A minibinder for a Bacteroidota DUF4369 domain-containing protein

The binder covers an exposed strand edge on a DUF4369 domain-containing protein from Bacteroidota, together with the aromatic and aliphatic side chains on either side and a rim of charged residues.

Target sequence: MKKFAMLFCTALSVCCAYSQINFTGYLTDEKNDKLKDVTINVYDQNELISTEIVSKKFSYDLSVNTYYTLELVKDGFFTKRIAISTFGAKNSTEPFLFAVEMLMKQQGKDNLDTDFPSALIEYQKNKQCFSYNASYAKNIKKEQEEVLVNQNK

Starting binder, 86 residues: DNYTAELLITFYKLLYKVSSEDGKRPLTVIMNGGEGMTLKEAIERIEKKIEAVIEMIEEDPDAPESHLEVAKAALELIRELKRANQ

Predicted complex (target, then binder):
Amino acid sequence: MKKFAMLFCTALSVCCAYSQINFTGYLTDEKNDKLKDVTINVYDQNELISTEIVSKKFSYDLSVNTYYTLELVKDGFFTKRIAISTFGAKNSTEPFLFAVEMLMKQQGKDNLDTDFPSALIEYQKNKQCFSYNASYAKNIKKEQEEVLVNQNK
Amino acid sequence: DNYTAELLITFYKLLYKVSSEDGKRPLTVIMNGGEGMTLKEAIERIEKKIEAVIEMIEEDPDAPESHLEVAKAALELIRELKRANQ
Repeated sequence: MKKFAMLFCTALSVCCAYSQINFTGYLTDEKNDKLKDVTINVYDQNELISTEIVSKKFSYDLSVNTYYTLELVKDGFFTKRIAISTFGAKNSTEPFLFAVEMLMKQQGKDNLDTDFPSALIEYQKNKQCFSYNASYAKNIKKEQEEVLVNQNK
Repeated sequence: DNYTAELLITFYKLLYKVSSEDGKRPLTVIMNGGEGMTLKEAIERIEKKIEAVIEMIEEDPDAPESHLEVAKAALELIRELKRANQ
């Protein structure tokens, strides 16, 4: 009876491993030059689950029905955070392909610092694709402008 | 910012329609927005970004063929939007 219970649990673990979606992204700066030595921190909700230094691209198998944050860090660049909600997504053998741009810091305006994700990506079941949340992107820009105004007062 | 997000949403809708027929997933483009960017400027920036990604895929020996197919389909669609905006 114990051996059958262990086999059943093992089989369930294998089945859960097929509930993943590959996210592959190609990394460029604003001038469309490929990036090297980008640190990517992957969070499952609030838990850091991976830290990796990559060049040119990243590729991650992310589980369905959870919330991830990708944190992209490179010296001389603004840190970029991308929130990815996989709720409602179906398992797929085809990866989602991303083109991700990082912005280089420039002299005179390098103090804009916020921990909020700059983009929210979510799955839309009726369209069967991932897309930007446009309301989120608009709200983040407004909040950043308000922080800058308050700091200058 | 808002122009870039609206263009990406329109772009995804067009890619989704094409991908549903071929079973391919659309390309997602995450770019920094520019204040005061016109729609024409946003389309041109997205076109250039996709062209750069295609070059990176072609140089990548580990890239699956599906990446190039998705990126080239996205390039055709953004160029169609570019023509419609002229």

The binder's third strand pairs with that edge, Thr28 and Ile30 making backbone hydrogen bonds to target Leu97, Ala99 and Glu101. Its first helix covers target Tyr26 and brings Arg45 and Lys49 to target Glu101. All structures and binding outcomes here are computed, not measured. Each mutant is built on and compared with the baseline, the best design so far. Residues belong to the binder unless marked as the target's.

1. Serine in place of Met31 is predicted to weaken binding greatly. Either residue lies against target Glu101, but the binder shifts, separating Leu8 from target Tyr132 and breaking the hydrogen bond from Lys49 to the backbone of target Asp29. Methionine's bulk may help hold the third strand in position.

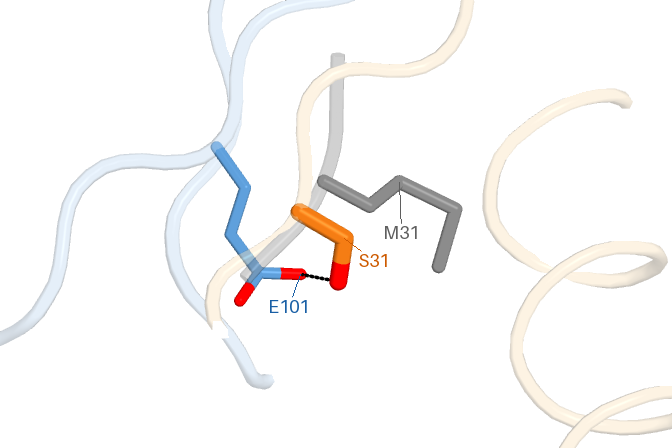
Serine in place of Met31 beside target Glu101, with the old side chain gray, the new one orange and the target blue. The close-ups each come from a single predicted structure, whose polar contacts are dashed; a bond that most other predictions lack is treated as absent in the text.

2. With valine in place of Leu8, glutamine in place of Tyr12 and arginine in place of Tyr16, the mutant ranks level with the baseline. Positions 8 and 12 let go of target Tyr132 and Ser131. Arg16 hydrogen-bonds to that serine but sits near the like charge of target Lys127. New salt bridges to target Lys34 and Lys56 in the shifted pose may offset the losses.

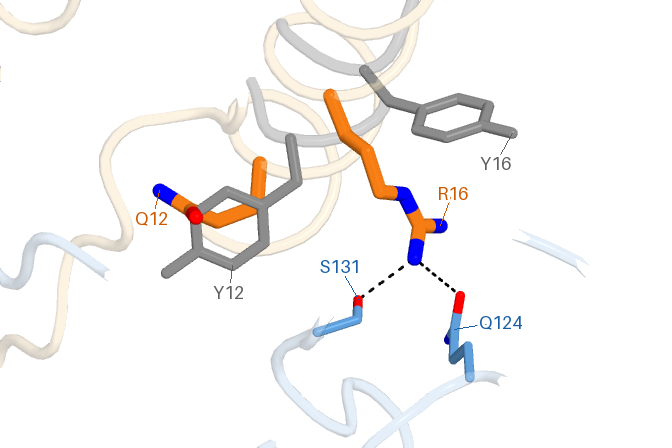
Arginine in place of Tyr16 and glutamine in place of Tyr12 near target Gln124 and Ser131, with the old binder overlaid on the new pose.

3. Glutamine in place of Ala5, histidine in place of Tyr12 and methionine in place of Leu27 are predicted to strengthen binding. Position 12 moves from target Ser131 to Tyr132, Met27 keeps target Leu97 but not Phe98, and Gln5 only grazes the surface. The binder resettles with Ile9 against target Ala137 and Lys138. No single change can be credited, and all three enter the baseline.

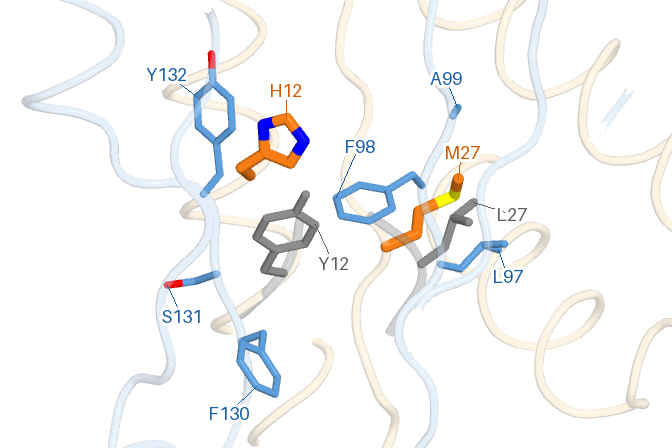
Methionine in place of Leu27 and histidine in place of Tyr12, with target Leu97, Phe98, Ser131 and Tyr132.

4. Valine in place of Ile30, leucine in place of Arg45 and leucine in place of Val53 are together predicted to be harmless. Val30 keeps the backbone pairing but no longer reaches target Phe98, and the salt bridge from position 45 to target Glu101 goes. The longer Leu53 adds a contact with target Leu97, perhaps compensating.

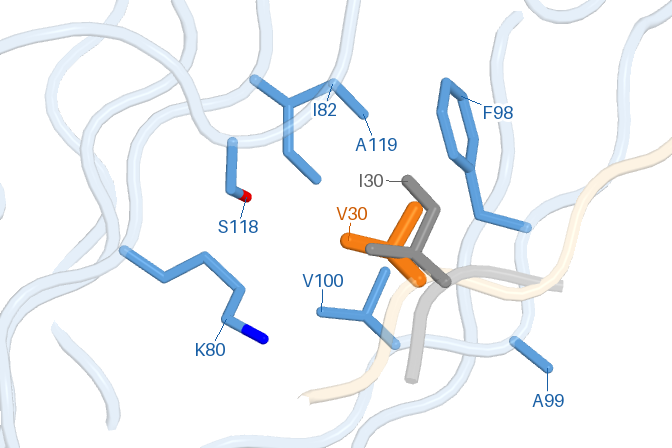
Valine in place of Ile30 among target Ile82, Phe98, Val100 and Ala119.

5. Lysine in place of Arg25 leaves the ranking about the same. A salt bridge to target Glu94 gives way to a hydrogen bond with the backbone of target Gln128, so that ion pair seems replaceable.

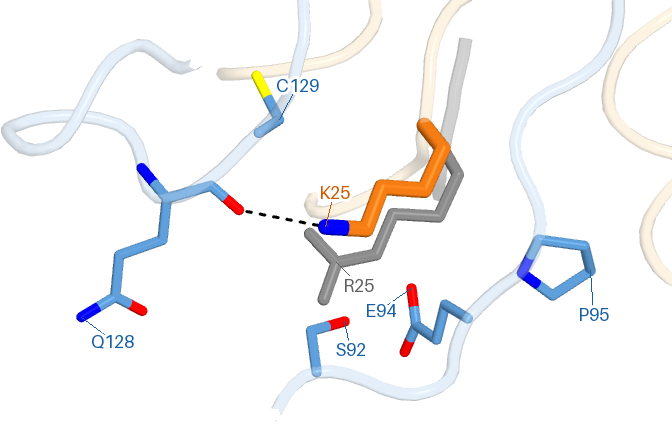
Lysine in place of Arg25, with target Glu94 and Gln128.

6. Leucine in place of Thr28 is predicted to be neutral. The backbone bonds persist, and the side chain stays on target Phe98 and Ile121 while trading target Phe96 and Tyr132 for Phe130 and Ser131. The exchange looks even, and the baseline keeps threonine.

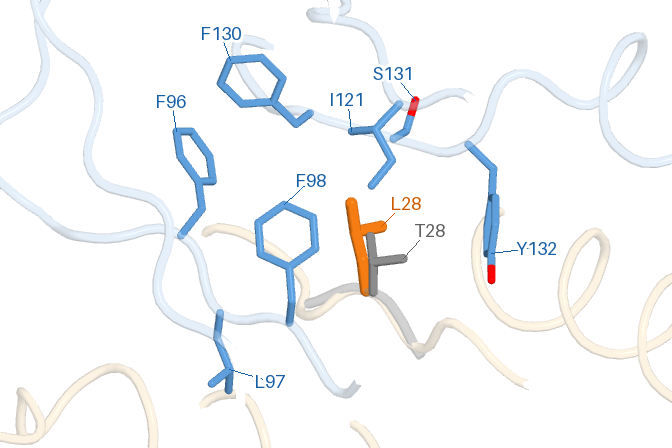
Leucine in place of Thr28 among target Phe98, Ile121, Phe130 and Ser131.

7. Glutamate in place of Arg45 ranks alongside the baseline. The salt bridge to target Glu101 disappears, and the new side chain merely brushes target Glu30. Even reversing the charge is tolerated, possibly because Lys49 still pairs with target Glu101.

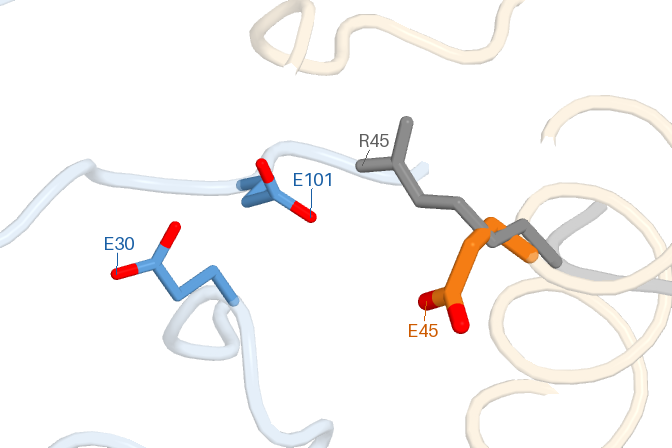
Glutamate in place of Arg45, with target Glu30 and Glu101.

8. Serine in place of Thr28, leucine in place of Glu59 and valine in place of Ala71 make little difference to predicted binding. Ser28 keeps the strand pairing but gives up target Phe98, Ile121 and Tyr132, and Leu59 cannot form the salt bridge to target Lys34. Closer packing of Val71 against target Leu97 may make up for this.

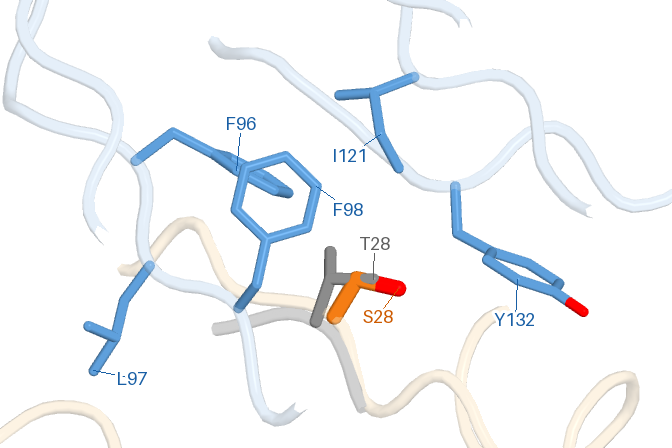
Serine in place of Thr28, with target Phe96, Phe98, Ile121 and Tyr132.

9. The mutant with lysine in place of Met27, histidine in place of Arg45 and serine in place of Glu59 is expected to be a much weaker binder. Position 27 leaves target Leu97, the salt bridges from 45 and 59 go, and the pose moves. Each bridge has been lost before without evident cost, so suspicion falls on putting a charge at hydrophobic position 27, though that change is not tested alone.

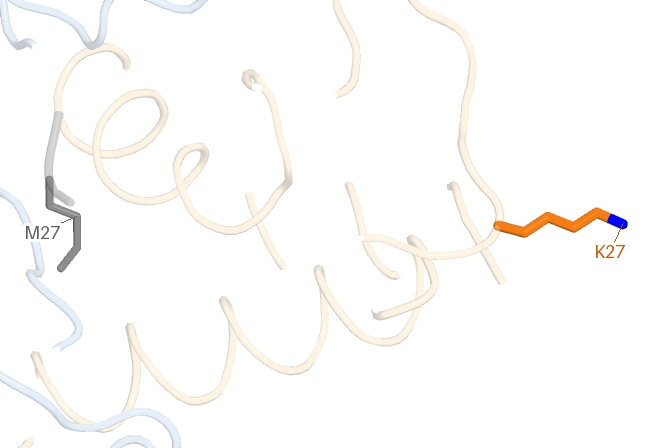
Lysine in place of Met27, with the old binder overlaid on the new pose and no target residue near enough to draw.

10. Methionine in place of His12, tyrosine in place of Met56 and tryptophan in place of Asp62 rank far lower. Tyr56 gains hydrogen bonds to the backbone of target Leu27 and Lys34, but position 12 loses target Tyr132, and Trp62 finds no lasting partner. As the binder shifts, Ile9 leaves target Ala137 and Lys138. The new bonds apparently cannot repay the disruption.

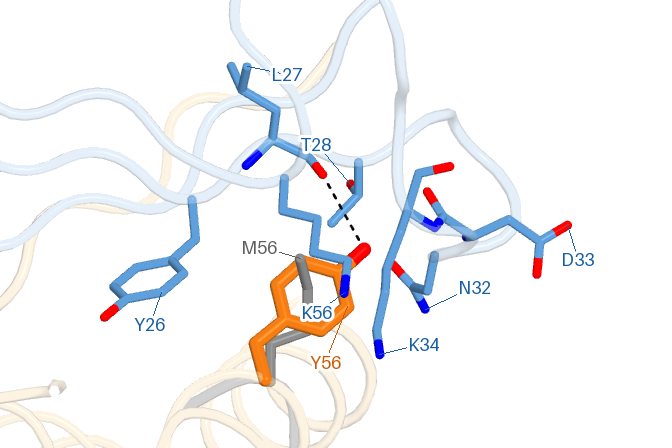
Tyrosine in place of Met56 beside target Tyr26, Leu27, Thr28 and Lys34.

11. Methionine in place of His12, asparagine in place of Met31 and tryptophan in place of Asp62 are predicted to be very harmful. Position 12 again loses target Tyr132, while Asn31 still touches target Glu101 and Trp62 skims target Lys57. These contacts hardly explain so large a drop. The two changes shared with mutant 10 are suspects, as is the removal of Met31.

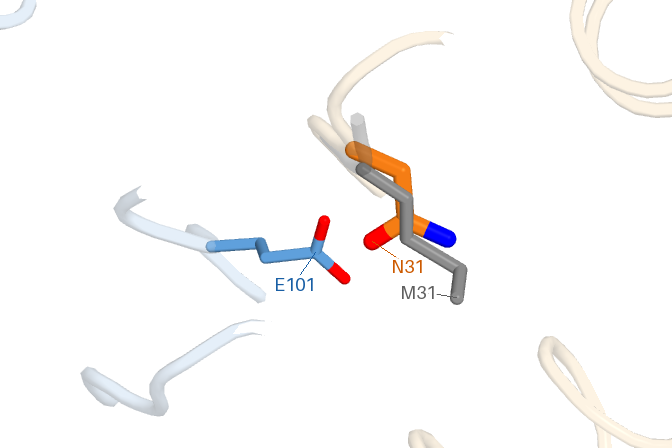
Asparagine in place of Met31 beside target Glu101.

12. Histidine in place of Asn2, alanine in place of Glu6 and lysine in place of Arg45 are predicted to be harmless. Position 2 loses a faint contact with target Lys141, and the salt bridges from 6 to that lysine and from 45 to target Glu101 both go. Such pairs may be worth little where water competes for the charges.

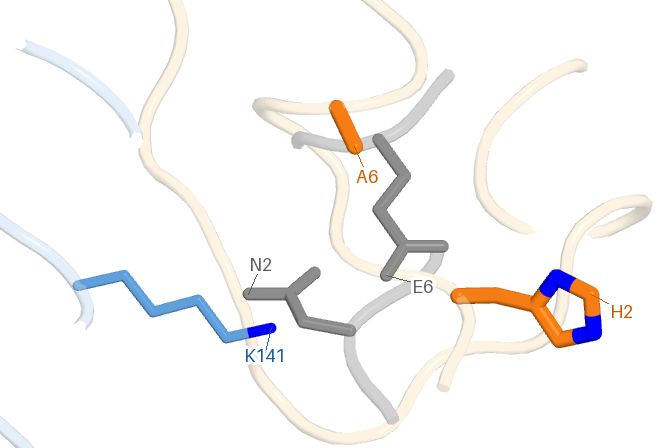
Histidine in place of Asn2 and alanine in place of Glu6, with target Lys141.

13. Serine in place of Pro26 ranks higher and joins the baseline. Proline only grazes target Phe130, whereas serine also lightly touches target Phe96, Leu97 and Cys129. The binder shifts so that Leu8 takes over target Tyr132 and Lys138 from His12 and Ile9. Serine restores a backbone NH and frees the chain, which plausibly lets the strand settle better.

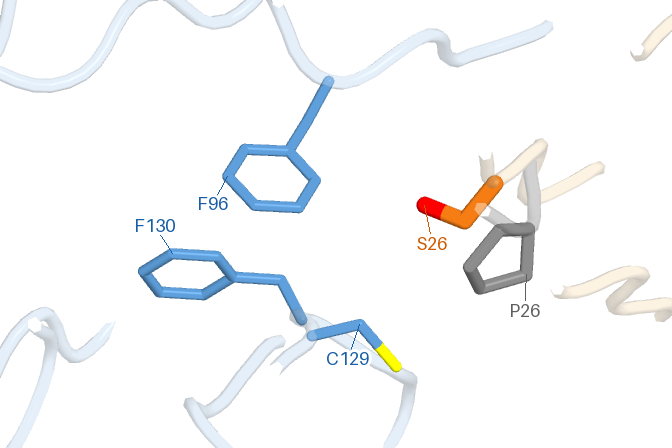
Serine in place of Pro26 near target Phe96, Cys129 and Phe130.

14. With lysine in place of Phe11, predicted binding is essentially unchanged. The phenylalanine has no persistent partner in this baseline, and lysine only just reaches target Gln144, so little seems at stake, although Leu8 slips off target Lys138.

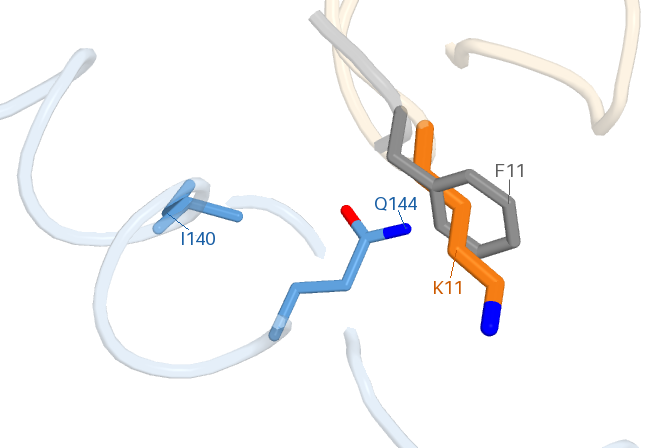
Lysine in place of Phe11 near target Ile140 and Gln144.

15. Isoleucine in place of Lys17, methionine in place of Ile30 and arginine in place of Glu59 are predicted to weaken binding severely. The mutant cannot be placed reliably on the target, so only the old contacts offer clues. Lys17 lies on target Ser131 and Tyr132, Ile30 fits against target Ile82 and Ala119, and Glu59 pairs with target Lys34, which arginine could repel. Any of the three might be responsible.

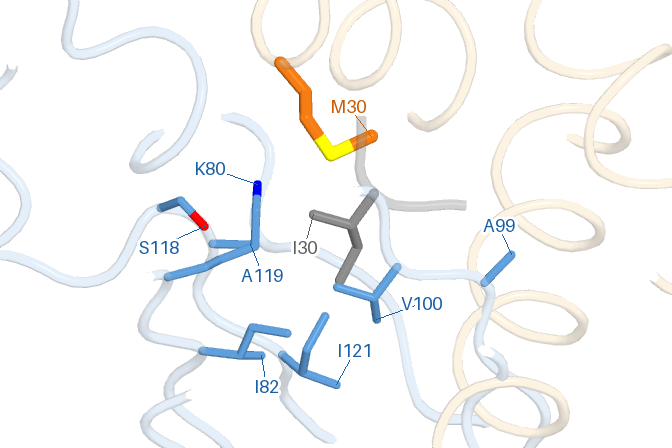
Methionine in place of Ile30, overlaid on the earlier pose near target Ile82, Val100 and Ala119.

16. The mutant carrying proline in place of Ile30, leucine in place of Lys48 and leucine in place of Ala52 ranks far lower. Position 30 loses its packing and its backbone bonds to target Ala99 and Glu101. Leu48 stays marginal, while Leu52 adds contacts with target Thr28 and Lys34. Proline, having no NH to donate to the neighbouring strand, is the likeliest cause.

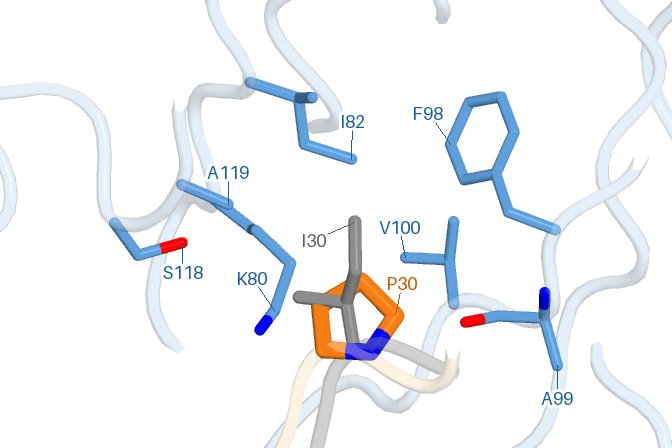
Proline in place of Ile30, with target Ile82, Phe98, Ala99 and Val100.

17. With valine in place of Lys13, leucine in place of Thr28 and valine in place of His67, the mutant is expected to be a stronger binder, and all three changes are kept. Leu28 extends its packing from target Phe98 to Phe96, Ile121 and Tyr132, and Ser26 gains a backbone hydrogen bond with target Leu97. Val13 gives up a salt bridge to target Glu143, while Val67 stays on target Pro95 and Leu97 without histidine's hydrogen bond. Leu28 alone is neutral in mutant 6, so any benefit from it probably depends on Ser26 or the accompanying valines.

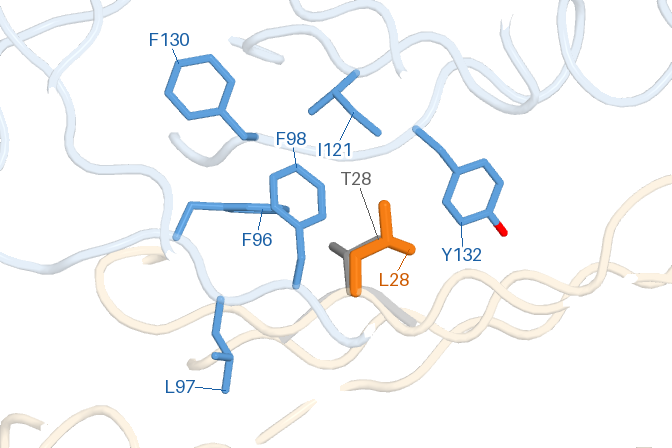
Leucine in place of Thr28 among target Phe96, Phe98, Ile121 and Tyr132.

Mutant 17 is the best design overall and ranks far higher than the start, with a confidently predicted interface. It carries Gln5, His12, Val13, Ser26, Met27, Leu28 and Val67.

Final binder: DNYTQELLITFHVLLYKVSSEDGKRSMLVIMNGGEGMTLKEAIERIEKKIEAVIEMIEEDPDAPESVLEVAKAALELIRELKRANQ

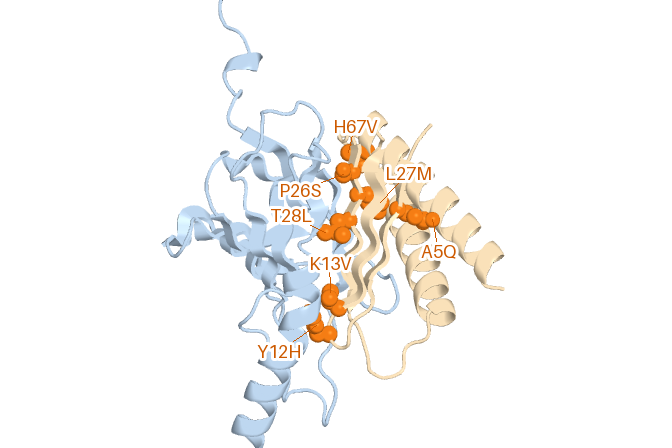
The final complex, with the target pale blue, the binder pale orange and side chains that differ from the start as orange spheres.

For this target, the predictions favor a binder strand whose positions 26, 28 and 30 pair with the backbone of target Leu97, Ala99 and Glu101. They prefer serine to proline at 26, and support a hydrophobic residue at 27, isoleucine or valine at 30, and methionine at 31. Position 28 accepts serine, threonine or leucine, with leucine filling the target's aromatic patch in the best design. In the first helix, that design keeps hydrophobic residues at 53, 56 and 57 over target Tyr26, and Lys49, never varied, at target Glu101.

The salt bridges from positions 6, 25, 45 and 59 each appear dispensable. The predictions argue against proline in the pairing strand and serine at 31. Less certainly, because the changes come in groups, they also disfavor lysine at 27 and methionine at 12 combined with tryptophan at 62.